# Mutations in a nanobody designed against an AlpA family regulator

The target was an AlpA family transcriptional regulator from Methylobacterium.

Target sequence, possibly a single domain: MPRSVRTSERPERPALPFAPKGISRLEAARYVGVSVTTFDEMVRERLMPRPKQVGSRVLWDRAQVDLFFEALPEREANQESDEDILARLG

Starting nanobody, numbered sequentially along the chain: EVQLVESGGGQVETGGSLRLSCQASGSLSDISIVAWFRQRPGKEREFVATILLVADATTYGSSVKGRFTISRDNAKSTVYLQMNSLKPEDTAVYYCYAYQGGRESWGQGTQVTVSS

This is the structural model for those sequences.
């Protein structure tokens, strides 16, 4: 779900007309495309947001997960290994 | 909750440059993400750029990639948005956003106007 924030015209309302969707830990990990163990580690390392407590449930804000995912480092398109460097130099 | 103060907005001609500043009330080391969003006239607020501070990674919206650069100065607790090659379409109120420890913070916004 793409994130949309609307605060300038309605300072007291959420940015979306509807409440953001909360997703479980398992759902958040699946959404990001990683194992639950990896997702937990990402949260610990501040690469993913912390969850919200909603009654007895622990839920992630999907829009925040989107923001964090989009902010993750990209893989280098032209990454070189030691072997690649040595081959180039001769 | 971190307090955010934007500055650096103003009027500039097409092709010009501006640098926006977002100063945080505390150390940037406690902040996970700082981002810039903008609201163009008659449009929804949209993503412009992020910096994921723990990884020093930056990401840009497609309409600004190559023209805008987000950066930080830890000593000043400030994140910058350098905006080059400005276009009339970049006219908007620009908002700074920060995520710290489960809480989101927004600045008041700064107006950028690009005239032809």
């Amino acid at each position: 779900m793409p994130r949309s924030v609307r605060t300038s015209e309605r300072p007291e309302r959420p940015a979306l007309p509807f409440a953001p969707k909360g997703i479980s830990r398992l759902e958040a990990a699946r959404y990001v495309g990683v194992s639950v163990t990896t997702f937990d580690e990402m949260v610990r390392e501040r690469l993913m947001p912390r969850p919200k407590q909603v009654g007895s449930r622990v839920l992630w804000d999907r829009a925040q997960v989107d923001l964090f995912f989009e902010a993750l480092p990209e893989r280098e398109a032209n990454q070189e290994s030691d072997e690649d460097i040595l081959a180039r130099l001769g | 909750e971190v307090q955010l103060v934007e500055s650096g907005g103003g009027q500039v001609e097409t092709g010009g440059s501006l640098r926006l500043s977002c100063q945080a009330s505390g150390s940037l080391s406690d902040i996970s993400i700082v981002a810039w969003f903008r609201q163009r006239p008659g449009k929804e607020r949209e993503f412009v750029a992020t910096i994921l501070l723990v990884a020093d990674a930056t990401t840009y919206g497609s309409s600004v990639k190559g023209r805008f650069t987000i950066s930080r100065d830890n000593a000043k607790s400030t994140v910058y948005l350098q905006m080059n090659s400005l276009k009339p379409e970049d006219t908007a109120v620009y908002y700074c956003y920060a995520y710290q420890g489960g809480r989101e913070s927004w600045g008041q916004g700064t107006q950028v106007t690009v005239s032809s």

All structures and outcomes described here were predicted by computation, and none was measured in the laboratory.

## Arg103Val

Arg103Val scored level with the starting design and was not kept. Neither side chain at this CDR3 position held a stable contact with the target, although binder Val54 newly touched target Arg46.

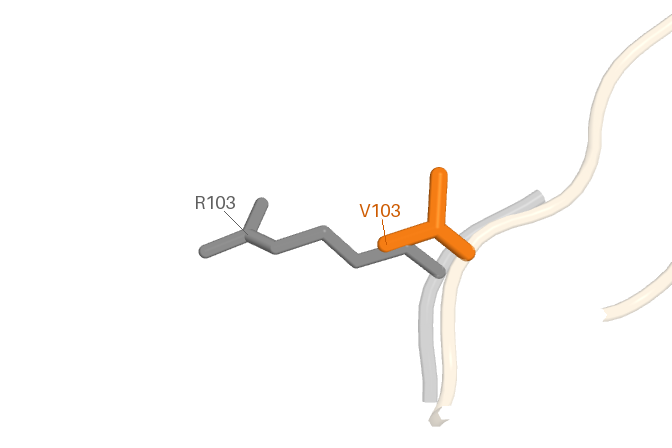
Arg103Val, with the old side chain in gray and the new in orange; target residues, otherwise blue, are too distant to appear. The close-ups each come from a single predicted structure, whose polar contacts are dashed; a bond that most other predictions lack is treated as absent in the text.

## Gly101Asp

Gly101Asp gave a predicted gain and became the running best. The CDR3 glycine had only grazed target Arg50, whereas aspartate formed a salt bridge with it. This pairing of opposite charges probably explained the gain.

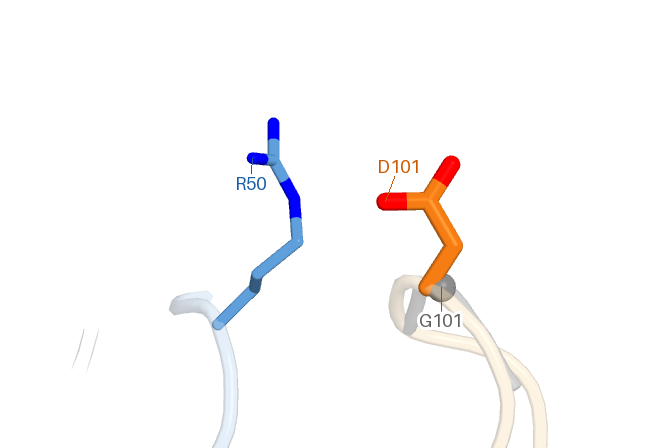
Gly101Asp beside target Arg50.

## Ser32Gly/Tyr97Ile

Ser32Gly/Tyr97Ile scored far below the running best and was discarded. In CDR1, glycine retained little of the serine's contact with target Phe68, and in CDR3, isoleucine lost the tyrosine's packing against target Leu67. The binder shifted, and its Tyr99 exchanged target Pro49 for Leu67. Poorer coverage of the hydrophobic surface was a likely cause, though the two mutations were not separated.

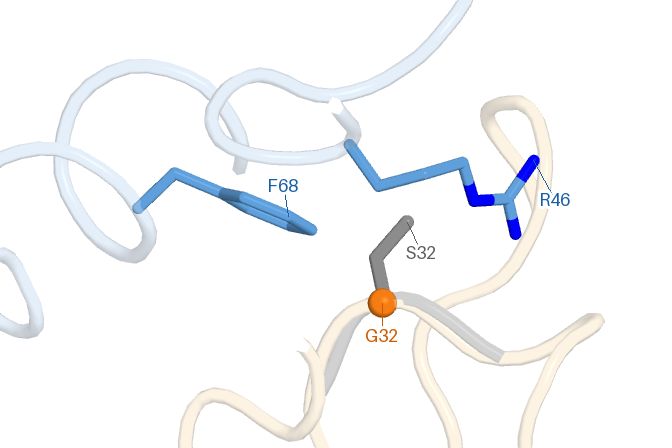
Ser32Gly near target Arg46 and Phe68, with the old binder superimposed on the new pose.

## Ser29Asp/Ala57Ser

Ser29Asp/Ala57Ser tied with the running best and was not adopted. CDR1 residue 29 kept its hydrogen bond to target Arg46, as expected for a bond made through the backbone. In CDR2, Ser57 stayed against target Pro73 and added a hydrogen bond to the Ala71 backbone. Binder Thr50 also reached target Ala71, but binder Leu52 lost target Leu47.

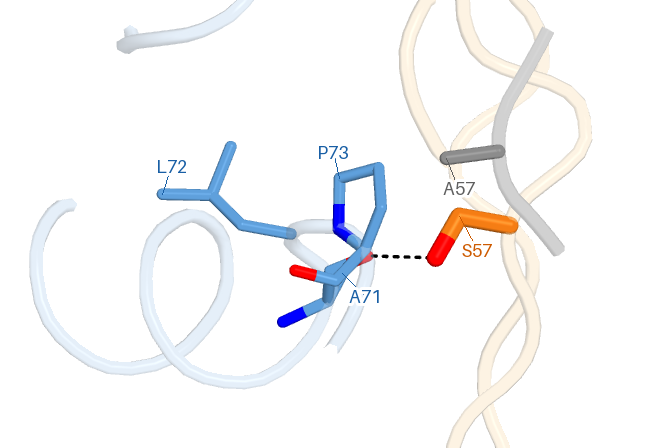
Ala57Ser with target Ala71, Leu72 and Pro73.

## Ser32Asp

Ser32Asp produced a predicted loss, leaving the running best unchanged. Aspartate maintained contact with target Phe68 and formed a salt bridge with Arg46. However, binder Ile33 and Leu52 lost their packing against target Ala71 and Leu47, respectively, which may have outweighed the new charge pair.

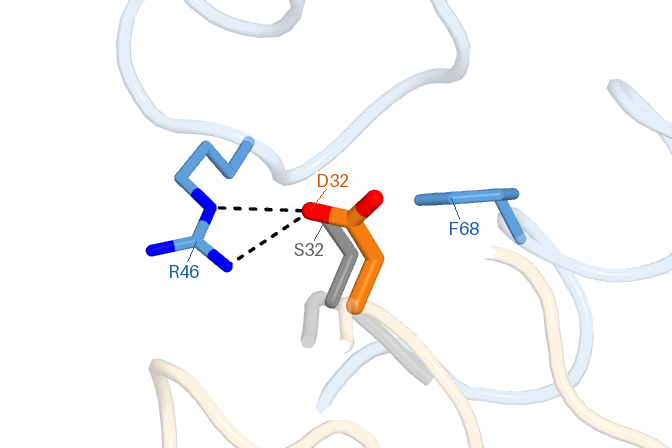
Ser32Asp with target Arg46 and Phe68.

## Thr59Glu

With Thr59Glu the modelled interface deteriorated, and the mutation was dropped. The CDR2 threonine had rested against target Glu70 and hydrogen-bonded to its backbone. Glutamate kept the packing but lost the bond, and it brought a negative charge close to target Glu74, where repulsion was plausible.

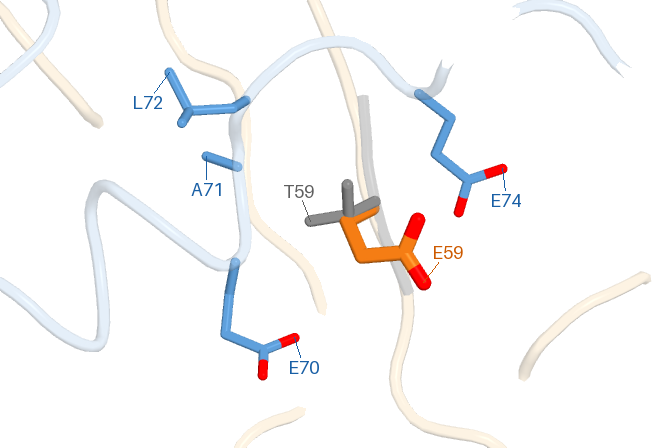
Thr59Glu with target Glu70, Ala71, Leu72 and Glu74.

## Ala57Ser/Glu104Arg

Ala57Ser/Glu104Arg was far inferior by the score and was rejected. Binder Ser57 again bonded to the backbone of target Ala71. In CDR3, Arg104 gave up the glutamate's hydrogen bond and packing with target Gln64, and formed a salt bridge with target Asp61 while approaching the like-charged target Lys52. Because Ser57 had been tolerated earlier, arginine was the likelier cause.

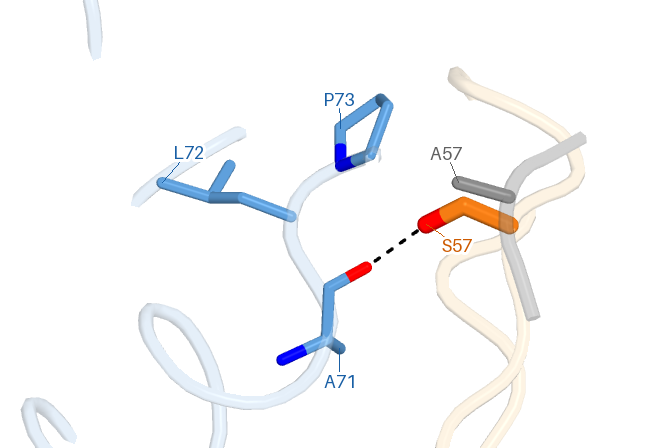
Ala57Ser beside target Ala71, Leu72 and Pro73.

## Tyr99Leu

Tyr99Leu caused a large predicted loss and was not kept. The CDR3 tyrosine had contacted target Pro49, Gln64 and Phe68 and hydrogen-bonded to the Arg50 backbone. Leucine lacks both the ring and the hydroxyl, but the variant could not be placed reliably, so its contacts remained unknown.

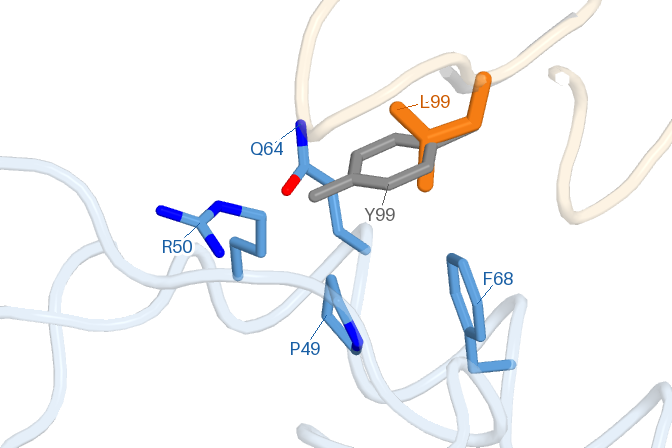
Tyr99Leu overlaid on the earlier pose, with target Pro49, Arg50, Gln64 and Phe68.

## Ser29Asp/Ile33Leu/Thr59Phe

Ser29Asp/Ile33Leu/Thr59Phe scored about the same as the running best, which stayed in place. Binder Asp29 preserved the backbone bond to target Arg46, and Leu33 in CDR1 held target Leu67 and Phe68 but not Ala71. Binder Phe59 lay against target Glu70 without the threonine's hydrogen bond. New packing by binder Phe47 and Thr50 may have offset these losses.

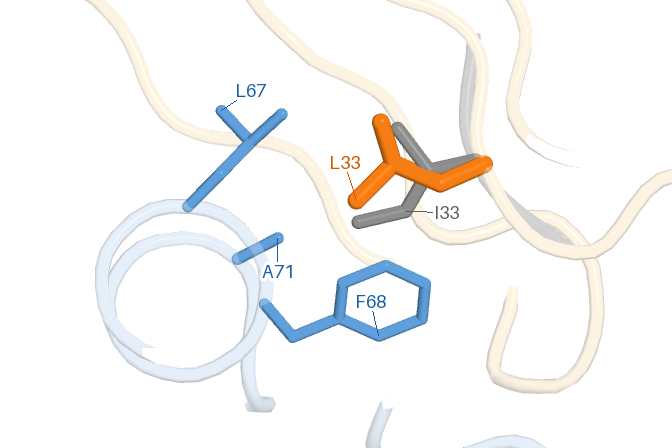
Ile33Leu with target Leu67, Phe68 and Ala71.

## Gly102Asn

Gly102Asn scored below the running best and was set aside. Asparagine in CDR3 packed against target Arg50, which glycine had scarcely reached, but the salt bridge from binder Asp101 to that arginine disappeared. The added side chain apparently displaced a more useful interaction.

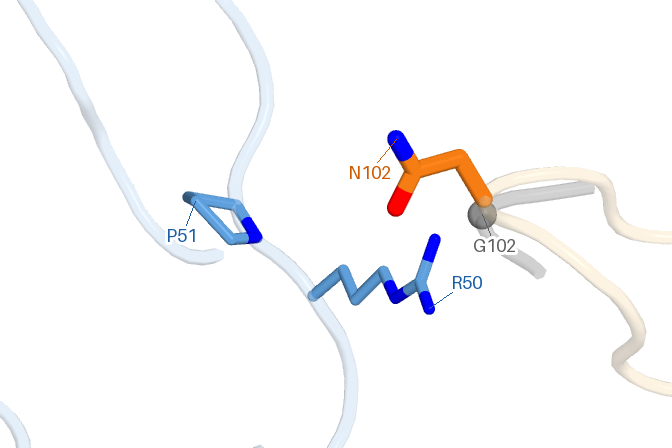
Gly102Asn with target Arg50 and Pro51.

## Ser32Asp/Ile33Leu/Tyr99Val

Ser32Asp/Ile33Leu/Tyr99Val improved the modelled interface, and all three mutations were carried forward. Binder Asp32 added a salt bridge to target Arg46, while Leu33 covered target Leu67 and Phe68 but released Ala71. Binder Val99 retained target Gln64 and Phe68, giving up Pro49 and the Arg50 backbone bond. Elsewhere, binder Ile31 gained a backbone hydrogen bond to target Arg46, and framework Phe37 reached target Pro17 and Leu67.

Ser32Asp alone had been unfavorable, as had leucine at position 99, so the mutations probably depended on one another. The compact valine may have let neighboring residues settle differently, but no single mutation could be credited.

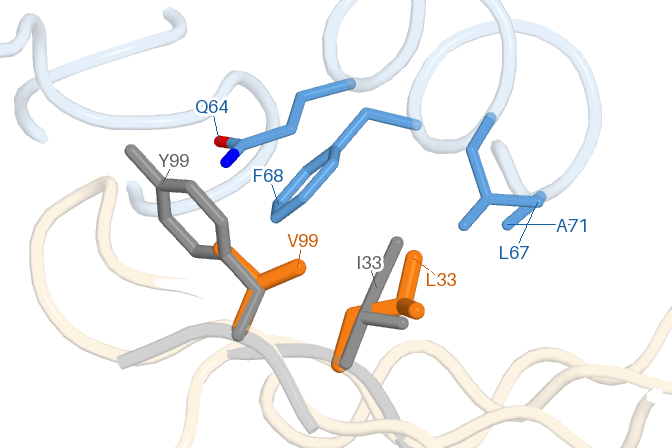
Tyr99Val and Ile33Leu with target Gln64, Leu67, Phe68 and Ala71, the old binder superimposed on the new pose.

## Thr59Phe/Glu104Ser

Thr59Phe/Glu104Ser was superior by the score and became the running best. Binder Phe59 again kept the packing against target Glu70 and lost the backbone bond. By this stage, binder Glu104 no longer bonded to target Gln64 and lay near the negatively charged target Asp61. Serine removed that like-charge pairing and restored a hydrogen bond to Gln64, a plausible benefit that was not tested alone.

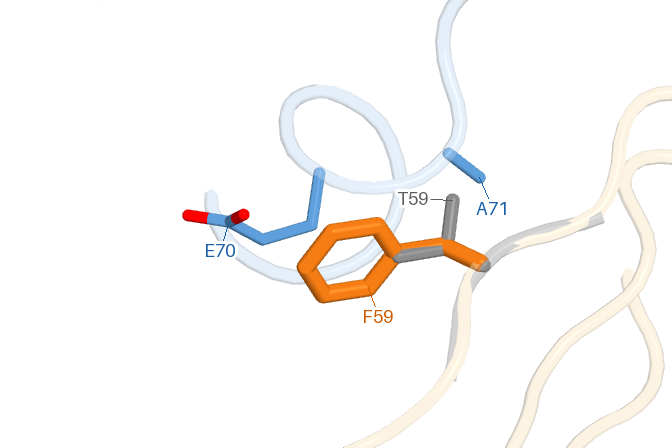
Thr59Phe with target Glu70 and Ala71, the old binder superimposed on the new pose.

## Gln100Glu

Gln100Glu left the score essentially unchanged and was not retained. Neither residue at this CDR3 position engaged the target consistently. New contacts from binder Phe37 to target Leu16, and from binder Arg45 and Trp106 to target Phe18, brought no evident advantage.

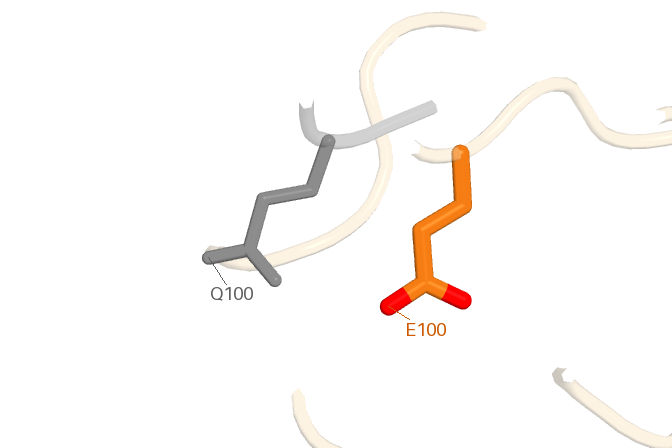
Gln100Glu, with no target residue near enough to be drawn.

## Ser29Asp/Gln100Glu

Ser29Asp/Gln100Glu was on a par with the running best and did not replace it. Binder residue 29 kept its backbone bond to target Arg46, and residue 100 still lacked a lasting contact. Neither added charge found a partner.

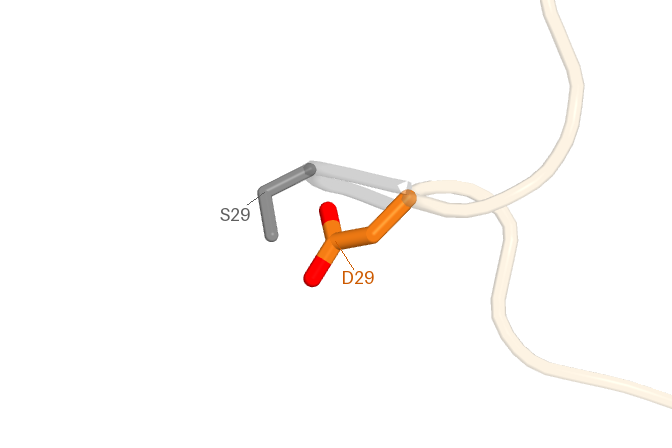
Ser29Asp, with no target residue near enough to be drawn.

## Leu52Arg

With Leu52Arg the modelled interface deteriorated sharply, and the variant was rejected. The CDR2 leucine had nestled among target Leu47, Phe68, Ala71 and Leu72, whereas arginine touched only Leu47 and Ala71. The binder moved, losing its Ile31 bond to target Arg46 and its Ala55 and Ala57 contacts with target Pro73. This nonpolar patch appeared ill suited to a long, charged side chain.

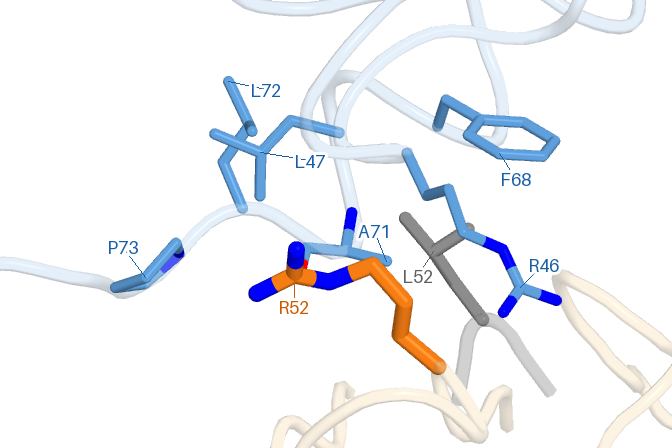
Leu52Arg with target Arg46, Leu47, Phe68, Ala71, Leu72 and Pro73.

## Val54Leu/Val99Trp

Val54Leu/Val99Trp scored far below the running best and was discarded. Val54 in CDR2 had contacted target Arg46, and binder Val99 had contacted target Gln64 and Phe68. Crowding by the larger side chains was possible, but no dependable arrangement of the complex emerged, so contacts could not explain the loss.

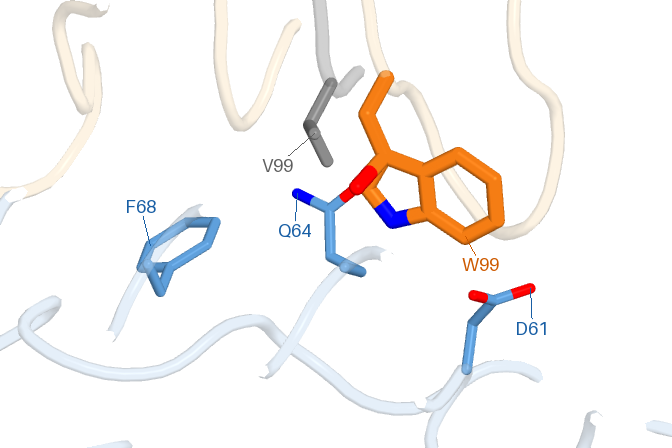
Val99Trp with target Asp61, Gln64 and Phe68.

## Ser32Asp/Ile33Leu/Thr59Phe/Tyr99Val/Gly101Asp/Glu104Ser

The best design overall combined these six mutations. It scored far above the starting nanobody, and its interface was predicted with confidence.

Final sequence: EVQLVESGGGQVETGGSLRLSCQASGSLSDIDLVAWFRQRPGKEREFVATILLVADATFYGSSVKGRFTISRDNAKSTVYLQMNSLKPEDTAVYYCYAVQDGRSSWGQGTQVTVSS

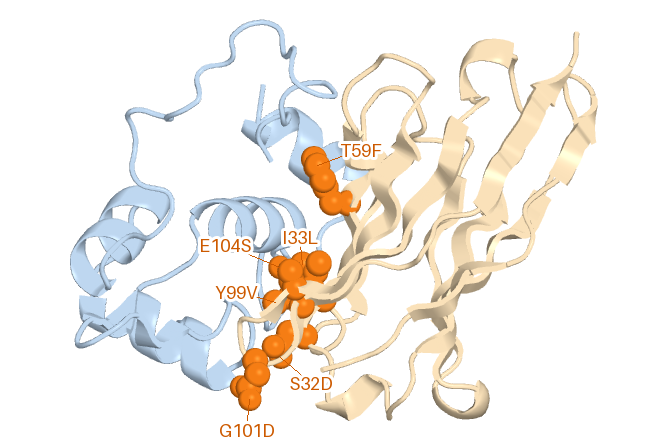
The final complex, with the target in pale blue, the binder in pale orange and the mutated side chains as orange spheres.

## What the predictions favor

The predictions favored nonpolar coverage of the target helix bearing Leu67, Phe68 and Ala71. Binder Leu33 and Leu52 lay at the center, supported by Phe37, Phe47, Thr50, Tyr97 and Val99. Valine at position 99 and aspartate at 32 were favored as a set with Leu33, and cannot be assumed to help separately.

Polar contacts surrounded this core. Target Arg46 took a salt bridge from binder Asp32 and backbone bonds from residues 29 and 31, while target Gln64 bonded to binder Gly102 and the small, neutral Ser104. Aspartate at binder position 101 is expected to help, although its salt bridge to target Arg50 was not among the final contacts. Position 59 accepted uncharged threonine or phenylalanine against target Glu70, and the substitutions tried at 29, 100 and 103 made little difference.

In the binder, arginine at 52, glutamate at 59, asparagine at 102 and a lone change from tyrosine to leucine at 99 are expected to hurt. Arginine at 104, tryptophan at 99 and trimming positions 32 and 97 together are also best avoided, though that evidence came only from paired mutations.